# Tuning a minibinder against an alanine racemase domain

The starting design was a 94-residue minibinder that laid several strands and a helix against its target, a bacterial alanine racemase N-terminal domain-containing protein.

Target sequence: MSDDWHTLANPDEIPSPALLLFADRVEENIRRMIAMAGSADRLRPHVKTHKLGEIVQLQLKAGITRFKCATIAEAEMLAQAGARDVLLANQLVGPNAGRLAKLAGWFREVHFSTIADDAEALGNLASAGQEAGITLPVLLDLDAGMGRTGVPLGQAALTLYKLIDQLPGVEPAGLHLYD

Starting binder sequence: GKKLTLRVELRVKNAAGETVQVISLEISSDDDDDDDDDDKVEAFLKASADAKKAASEDPNLFVVLRAYFFENGKKAPKKVPDAGPSAGNVYFFN

Modelled complex:
Amino acid sequence: MSDDWHTLANPDEIPSPALLLFADRVEENIRRMIAMAGSADRLRPHVKTHKLGEIVQLQLKAGITRFKCATIAEAEMLAQAGARDVLLANQLVGPNAGRLAKLAGWFREVHFSTIADDAEALGNLASAGQEAGITLPVLLDLDAGMGRTGVPLGQAALTLYKLIDQLPGVEPAGLHLYD
Amino acid sequence: GKKLTLRVELRVKNAAGETVQVISLEISSDDDDDDDDDDKVEAFLKASADAKKAASEDPNLFVVLRAYFFENGKKAPKKVPDAGPSAGNVYFFN
């Protein structure tokens, strides 16, 4: 299927005609994904393929409660669409740790989490959490063989996990595997 | 102190969702001074790559990676939000 609906379906309040033509198929695909997973609470769909609040709302209606994104803007769109569990699955650099903390302060009903794979990035997240007066949930990002991101398996992974548990401003939220 | 164990599994599954192979790794924090964790990790990565290649050549097989974190010797594990057995799994619409 062409991704023309990504191009034509901008983030306006009104869905494009192409999105409206796909509504029944989107709902059917959501049902199939839930059936394959066994239940909706086992899913955490990524929004990068559509970036549409309307699709997020259909996923919420079907019982999907957890979402994954790659940018602060996507995390904000998810919160605005009504998602309550949002994982920003990208290593945050520069001002983005502070931007996540600010976003979490504005959407207090939303659980925002992110990932870390090194001590410097984790320290920046911890500082951002402390400065905002919150504790940021952080998943340990593991490299299980892809070689692209994540802390290598072994003692380095355990050491970094202990640091998430010890630093004020962050707390352990689980493990993340890129695949 | 506190013993922490990381367990990683690559599971090969058939089209019915049945697990037909498990390749696993465990690394513990108290294995530090005499343990060669690098050999364990290297063996896991090689076996996992071989299993992924075999599964890619058979359209009726697929692989799933899972990771678990355990506290051994402690009365209660620390609470971890979203601490399901596969917290790092990716499910997406497309």
């Amino acid at each position: 299927m062409s991704d023309d609906w990504h191009t034509l379906a901008n983030p306006d309040e009104i869905p494009s005609p192409a999105l409206l033509l796909f509504a029944d198929r989107v709902e059917e695909n959501i049902r199939r994904m839930i059936a394959m997973a066994g239940s909706a609470d086992r899913l955490r769909p990524h929004v990068k393929t559509h970036k549409l609040g309307e699709i997020v709302q259909l996923q919420l209606k079907a019982g999907i409660t957890r979402f994954k994104c790659a940018t602060i803007a996507e995390a904000e769109m998810l919160a605005q669409a009504g998602a309550r569990d949002v994982l920003l699955a990208n290593q945050l650099v520069g001002p983005n740790a502070g931007r996540l903390a600010k976003l979490a302060g504005w959407f207090r009903e939303v659980h925002f989490s992110t990932i870390a794979d090194d001590a410097e990035a984790l320290g920046n997240l911890a500082s951002a959490g402390q400065e905002a007066g919150i504790t940021l949930p952080v998943l340990l990002d593991l490299d299980a063989g892809m070689g692209r991101t994540g802390v290598p398996l072994g003692q380095a992974a355990l050491t970094l996990y202990k640091l998430i548990d010890q630093l004020p401003g962050v707390e352990p939220a689980g493990l993340h595997l890129y695949d | 102190g506190k013993k922490l164990t990381l367990r990683v599994e690559l599971r090969v599954k058939n089209a019915a969702g049945e697990t037909v192979q498990v390749i696993s790794l465990e690394i513990s924090s108290d294995d530090d001074d005499d343990d060669d964790d690098d050999d364990k990790v290297e063996a896991f990565l090689k076996a996992s790559a071989d299993a992924k290649k075999a599964a890619s050549e058979d359209p009726n097989l697929f692989v799933v990676l899972r990771a678990y974190f355990f506290e051994n010797g402690k009365k209660a594990p620390k609470k971890v939000p979203d601490a399901g057995p596969s917290a790092g799994n990716v499910y997406f619409f497309n």

All the structures and binding changes described here are computational predictions, not experimental observations.

Much of the starting interface was hydrophobic. The binder's L25, V41 and F44 gathered around the target's L153, while its F69 lay against target L158, Y161 and L175. Binder S28 and D37 hydrogen-bonded to target Q155, and binder K2 and D82 formed salt bridges with target D165 and R44, respectively.

Each round made substitutions in the binder and was compared with the parent, the best design up to that point.

## Round 1: F70L, D82A and F92Y

Together, F70L, D82A and F92Y improved predicted binding. On the binder's fifth strand, F92 had only grazed the target's R44. Tyrosine packed against target Y178 and D179 and hydrogen-bonded to the backbone of L177 and D179, the kind of bonding its added hydroxyl allows.

Position 70 had no stable target contact either way, and the loop substitution D82A gave up the salt bridge to R44. The pose shifted, with binder L4 gaining target L158 and K2 losing D165. Tyrosine is a plausible contributor, but it was not tested alone. All three substitutions were carried forward.

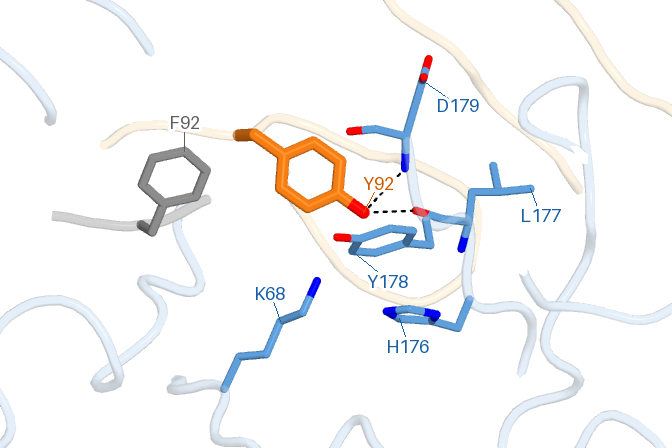
F92Y near target L177, Y178 and D179, with the old binder laid onto the new pose, the old side chain gray, the new one orange and target residues blue. The close-ups each come from a single predicted structure, whose polar contacts are dashed; the text counts only contacts that most of the models share.

## Round 2: F44L

Predicted binding was reduced by F44L. Phenylalanine on the binder's first helix had packed against target L153, which leucine scarcely reached. Binder L25 also lost L153, and L6 lost target L142. The larger ring probably helped hold this hydrophobic cluster together, and it stayed in the parent.

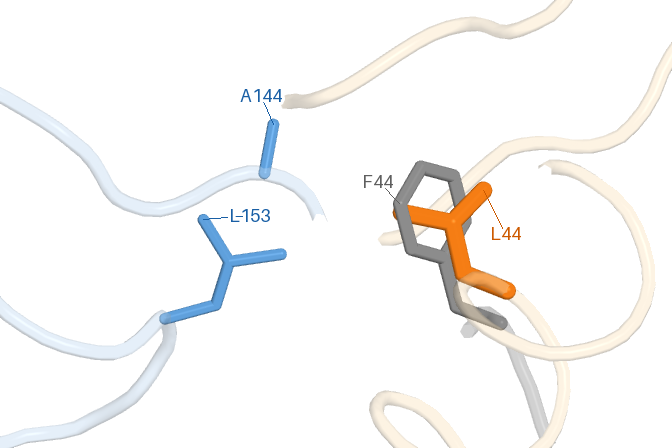
F44L beside target A144 and L153.

## Round 3: L4V, K52E and Y92N

The combination of L4V, K52E and Y92N reduced predicted binding. On the first strand, valine kept leucine's contacts with target L158, Y161 and K162. On the helix, K52E lost only a faint touch on target A144. The much shorter asparagine at 92, however, retained none of tyrosine's packing or hydrogen bonds.

The pose shifted, and new polar contacts with target D165, K162 and Y161 did not make up the difference. Losing tyrosine is the likeliest cause, though the substitutions cannot be separated. None was kept.

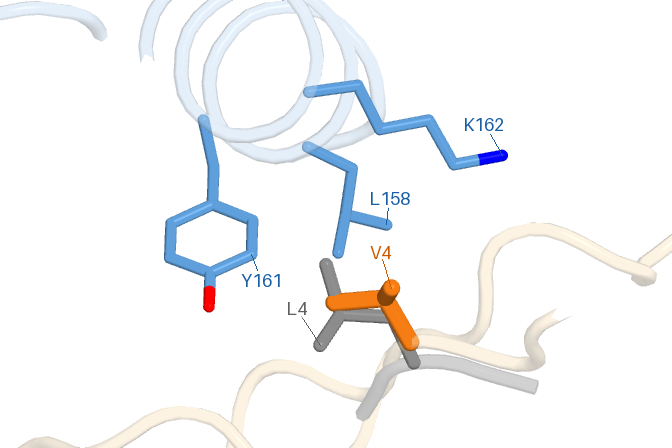
L4V beside target L158, Y161 and K162.

## Round 4: K78Q

With K78Q, predicted binding improved. Lysine in this binder loop had no lasting target contact, whereas glutamine packed on target G174 and hydrogen-bonded to the backbone of L175. Its neighbors engaged too: binder K79 packed on target A173 and formed a backbone-to-backbone hydrogen bond with it, and V80 reached target S113.

A neutral amide can both donate and accept hydrogen bonds, which suits exposed backbone, and here it seems to have anchored the loop. This design became the parent.

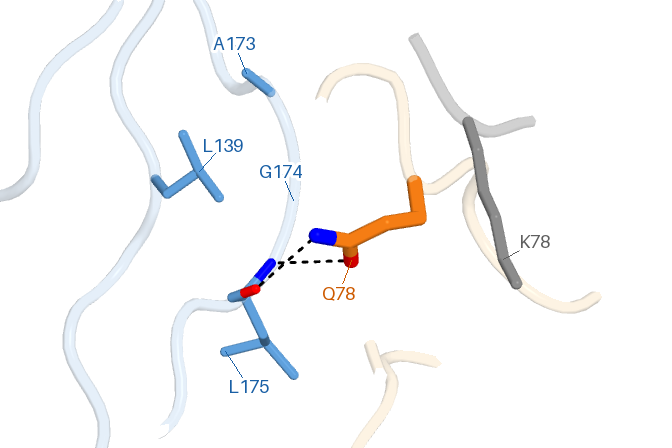
K78Q with target L139, A173, G174 and L175.

## Round 5: L65A, V80W and Y92I

L65A, V80W and Y92I sharply reduced predicted binding. On the third strand, alanine kept little of leucine's packing on target L177. In the loop, valine had fitted against target S113, L139 and A173, with a backbone hydrogen bond to A173; bulky tryptophan retained only the A173 packing. Isoleucine at 92 held on to target L177 and D179 but lost M146, which tyrosine reached in this parent.

Binder I27, L45 and F69 also lost contacts, though A67 gained target L175. With several patches disturbed, no single substitution could be blamed, and the set was dropped.

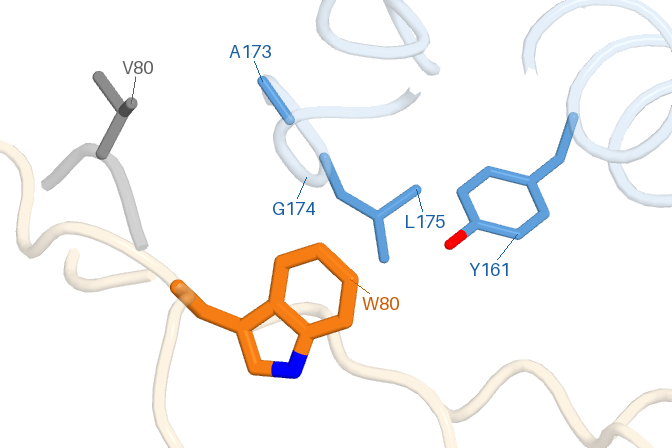
V80W near target Y161, A173, G174 and L175, with the old binder laid onto the new pose.

## Round 6: V80T

On its own, V80T reduced predicted binding. Threonine resembles valine in shape but swaps a methyl for a hydroxyl, and it only brushed target A173. The pose shifted, binder Q78 and K79 lost their hydrogen bonds to the target backbone, and L45 left target L153. A compact nonpolar side chain appears to seat this loop best, so valine remained.

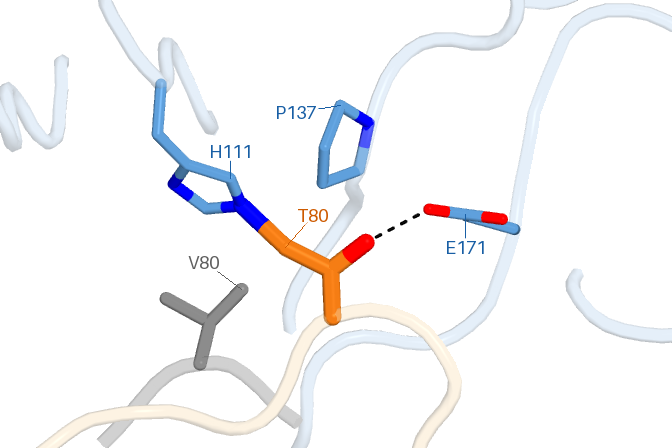
V80T with target H111, P137 and E171, the old binder laid onto the new pose.

## Round 7: D34E

D34E left predicted binding essentially unchanged. Aspartate on the first helix had been in marginal contact with target Q155, and the longer glutamate made no consistent contact. Little seemed to depend on that touch, and the parent stood.

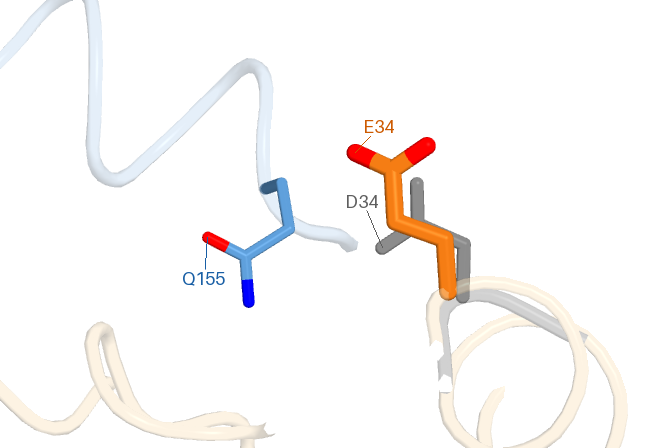
D34E near target Q155.

## Round 8: A76V, P81S and V90Q

Predicted binding stayed about the same with A76V, P81S and V90Q. Loop position 76 skimmed target Y161 with either side chain, and Q90 on the fifth strand only just reached target D179. Serine at 81 lost proline's packing on target R66 but preserved the hydrogen bond to R44, which came from the binder's backbone.

Binder K79 gained a salt bridge to target E171, while L6 lost L158 and V80 lost S113. These changes may have offset one another, and the substitutions were not adopted.

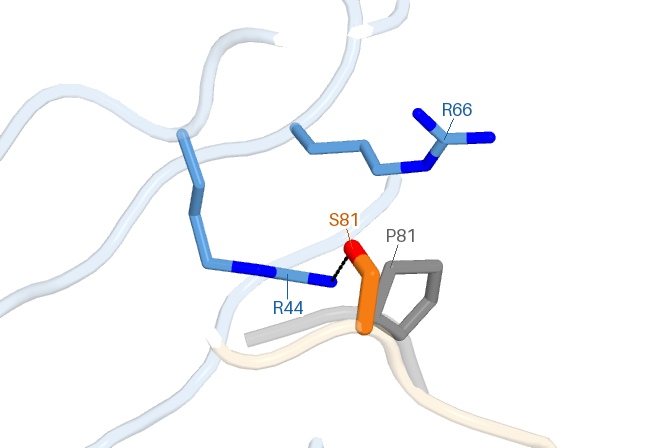
P81S beside target R44 and R66.

## Round 9: F69I

After F69I, predicted binding was effectively unchanged. On the third strand, isoleucine kept target Y161 and L175 but no longer reached L140 or L158. Binder L4 and I27 also lost L158, and L6 lost L142. Binder K2 regained its salt bridge to target D165, although E71 brought a like charge close to that residue.

The contacts do not readily explain why so much lost packing cost so little. The parent kept phenylalanine.

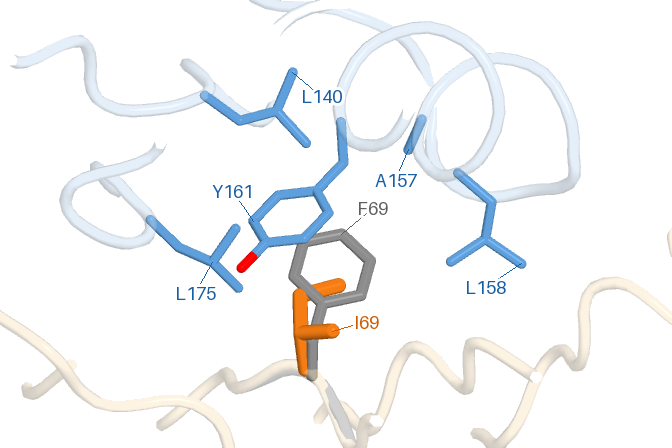
F69I among target L140, A157, L158, Y161 and L175.

## Round 10: K40D, P81L and N94S

A large reduction in predicted binding followed K40D, P81L and N94S. Helix position 40 had no stable target contact before or after, and the terminal N94S lost only a slight touch on target L175. Leucine at 81 lost both the R66 packing and the hydrogen bond to R44 that serine had preserved.

The pose shifted, and binder Q78 lost its hydrogen bond while L6 and L45 lost packing. Leucine may have unseated the loop, but the charge reversal at 40 could also have mattered. All three were discarded.

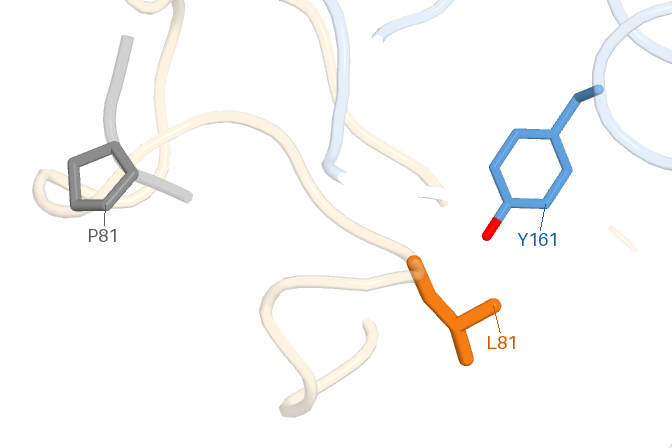
P81L with target Y161, the old binder laid onto the new pose.

## Round 11: F93L

F93L made no appreciable difference to predicted binding. Phenylalanine on the fifth strand had grazed target R42 and L177, and leucine grazed only L177. The ring seemed to add little at this edge of the interface, and the parent was retained.

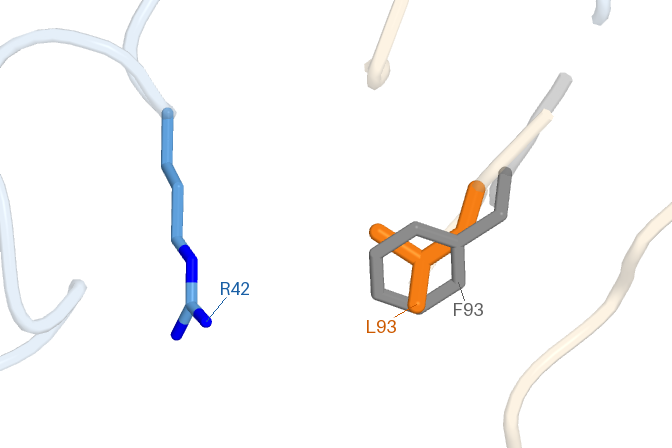
F93L near target R42.

## Round 12: I27V

Shortening a second-strand side chain with I27V reduced predicted binding. Valine still packed on target G154 and L158, but binder L6 lost L158, L45 lost L153 and F69 lost L140. Binder F93 picked up target A37. Isoleucine's extra carbon may have supported the surrounding packing, and it was kept.

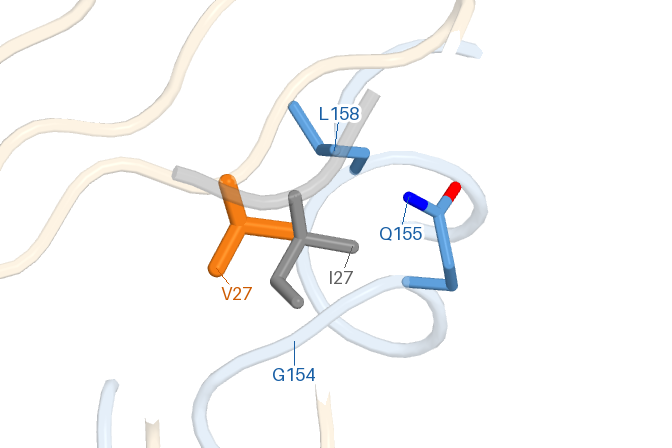
I27V beside target G154, Q155 and L158.

## Round 13: Q78E

Q78E reduced predicted binding. Glutamate made no sustained target contact, giving up both the G174 packing and the L175 hydrogen bond. Binder K79 lost its backbone bond to target A173, V80 lost S113 and L45 lost L153. Glutamate matches glutamine in size, but it is charged and cannot donate a side-chain hydrogen bond; either difference could explain the result. Glutamine stayed.

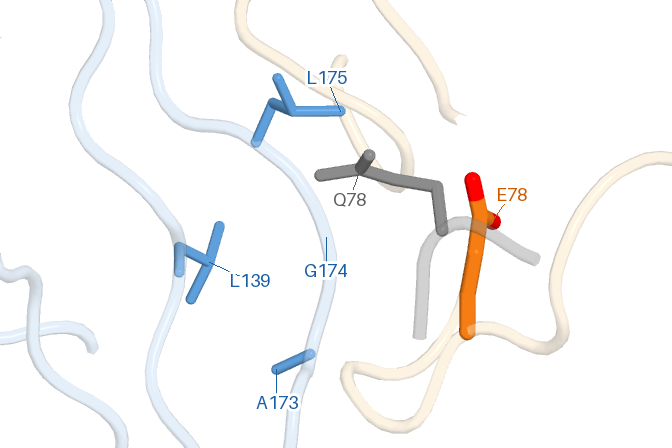
Q78E with target L139, A173, G174 and L175.

## Round 14: Q78Y

Predicted binding was reduced with Q78Y. Tyrosine packed on target A173 and G174 but did not reproduce the hydrogen bond to L175. Binder K79 lost its hold on A173, and V80 lost S113. Taken with lysine and glutamate, this suggests that the site needed a neutral, well-placed hydrogen-bonding group more than bulk. The parent again kept glutamine.

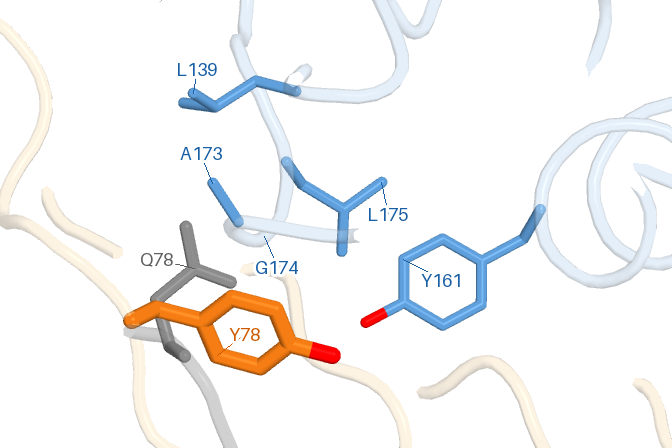
Q78Y with target L139, Y161, A173, G174 and L175.

## Round 15: K52N, A67I and F69W

K52N, A67I and F69W greatly reduced predicted binding. Asparagine lost lysine's light contacts with target A144, G145 and M146. On the third strand, isoleucine at 67 added target L142 to its L177 packing, and tryptophan at 69 kept all of phenylalanine's partners.

Yet the pose shifted, binder L4 and L6 left target L158, and L45 left L153. Enlarging two neighboring side chains may have crowded the interface, although neither was tested alone. The set was not kept.

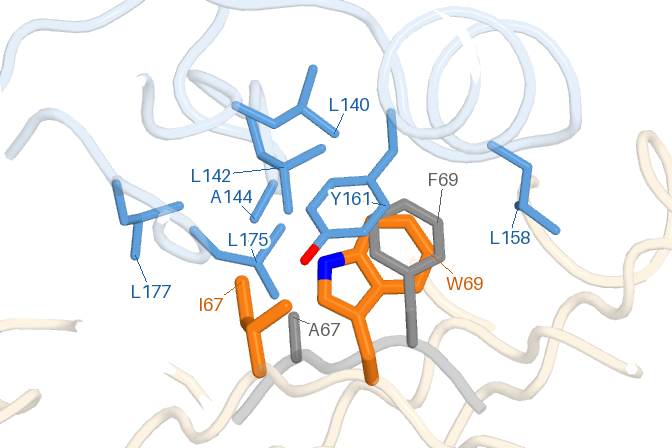
F69W and A67I among target L140, L142, A144, L158, Y161, L175 and L177.

## The final design

The best design came from round 4 and carried F70L, K78Q, D82A and F92Y. Its predicted binding was greatly improved over the start, and its interface was modelled with confidence.

Final binder sequence: GKKLTLRVELRVKNAAGETVQVISLEISSDDDDDDDDDDKVEAFLKASADAKKAASEDPNLFVVLRAYFLENGKKAPQKVPAAGPSAGNVYYFN

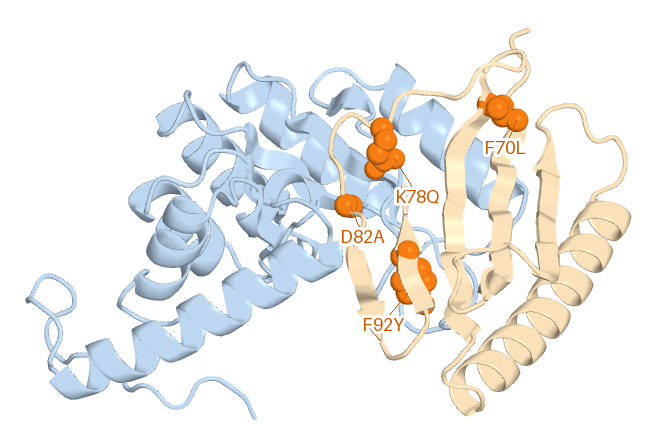
The final complex, with the target pale blue, the binder pale orange and side chains that differ from the start as orange spheres.

## What this target wants

The predictions favor closely fitted hydrophobic packing around target L153 and L158. Binder L25, V41, F44 and L45 covered the first, and L4, L6, I27 and F69 the second. Phenylalanine at 44 and isoleucine at 27 did better than smaller replacements, while 69 tolerated isoleucine.

They also favor engaging the target's backbone from A173 to L175, using a neutral amide at binder position 78 and a compact nonpolar residue at 80. Proline or serine at 81 preserved the backbone bond to target R44. Tyrosine at 92, against target M146, L177 and D179, is worth keeping, though its contribution was never isolated.

The predictions argue against charge or an aromatic ring at 78 and a polar replacement at 80. More tentatively, they discourage trimming 65 and adding bulk at 80, at 81, or at 67 and 69 together.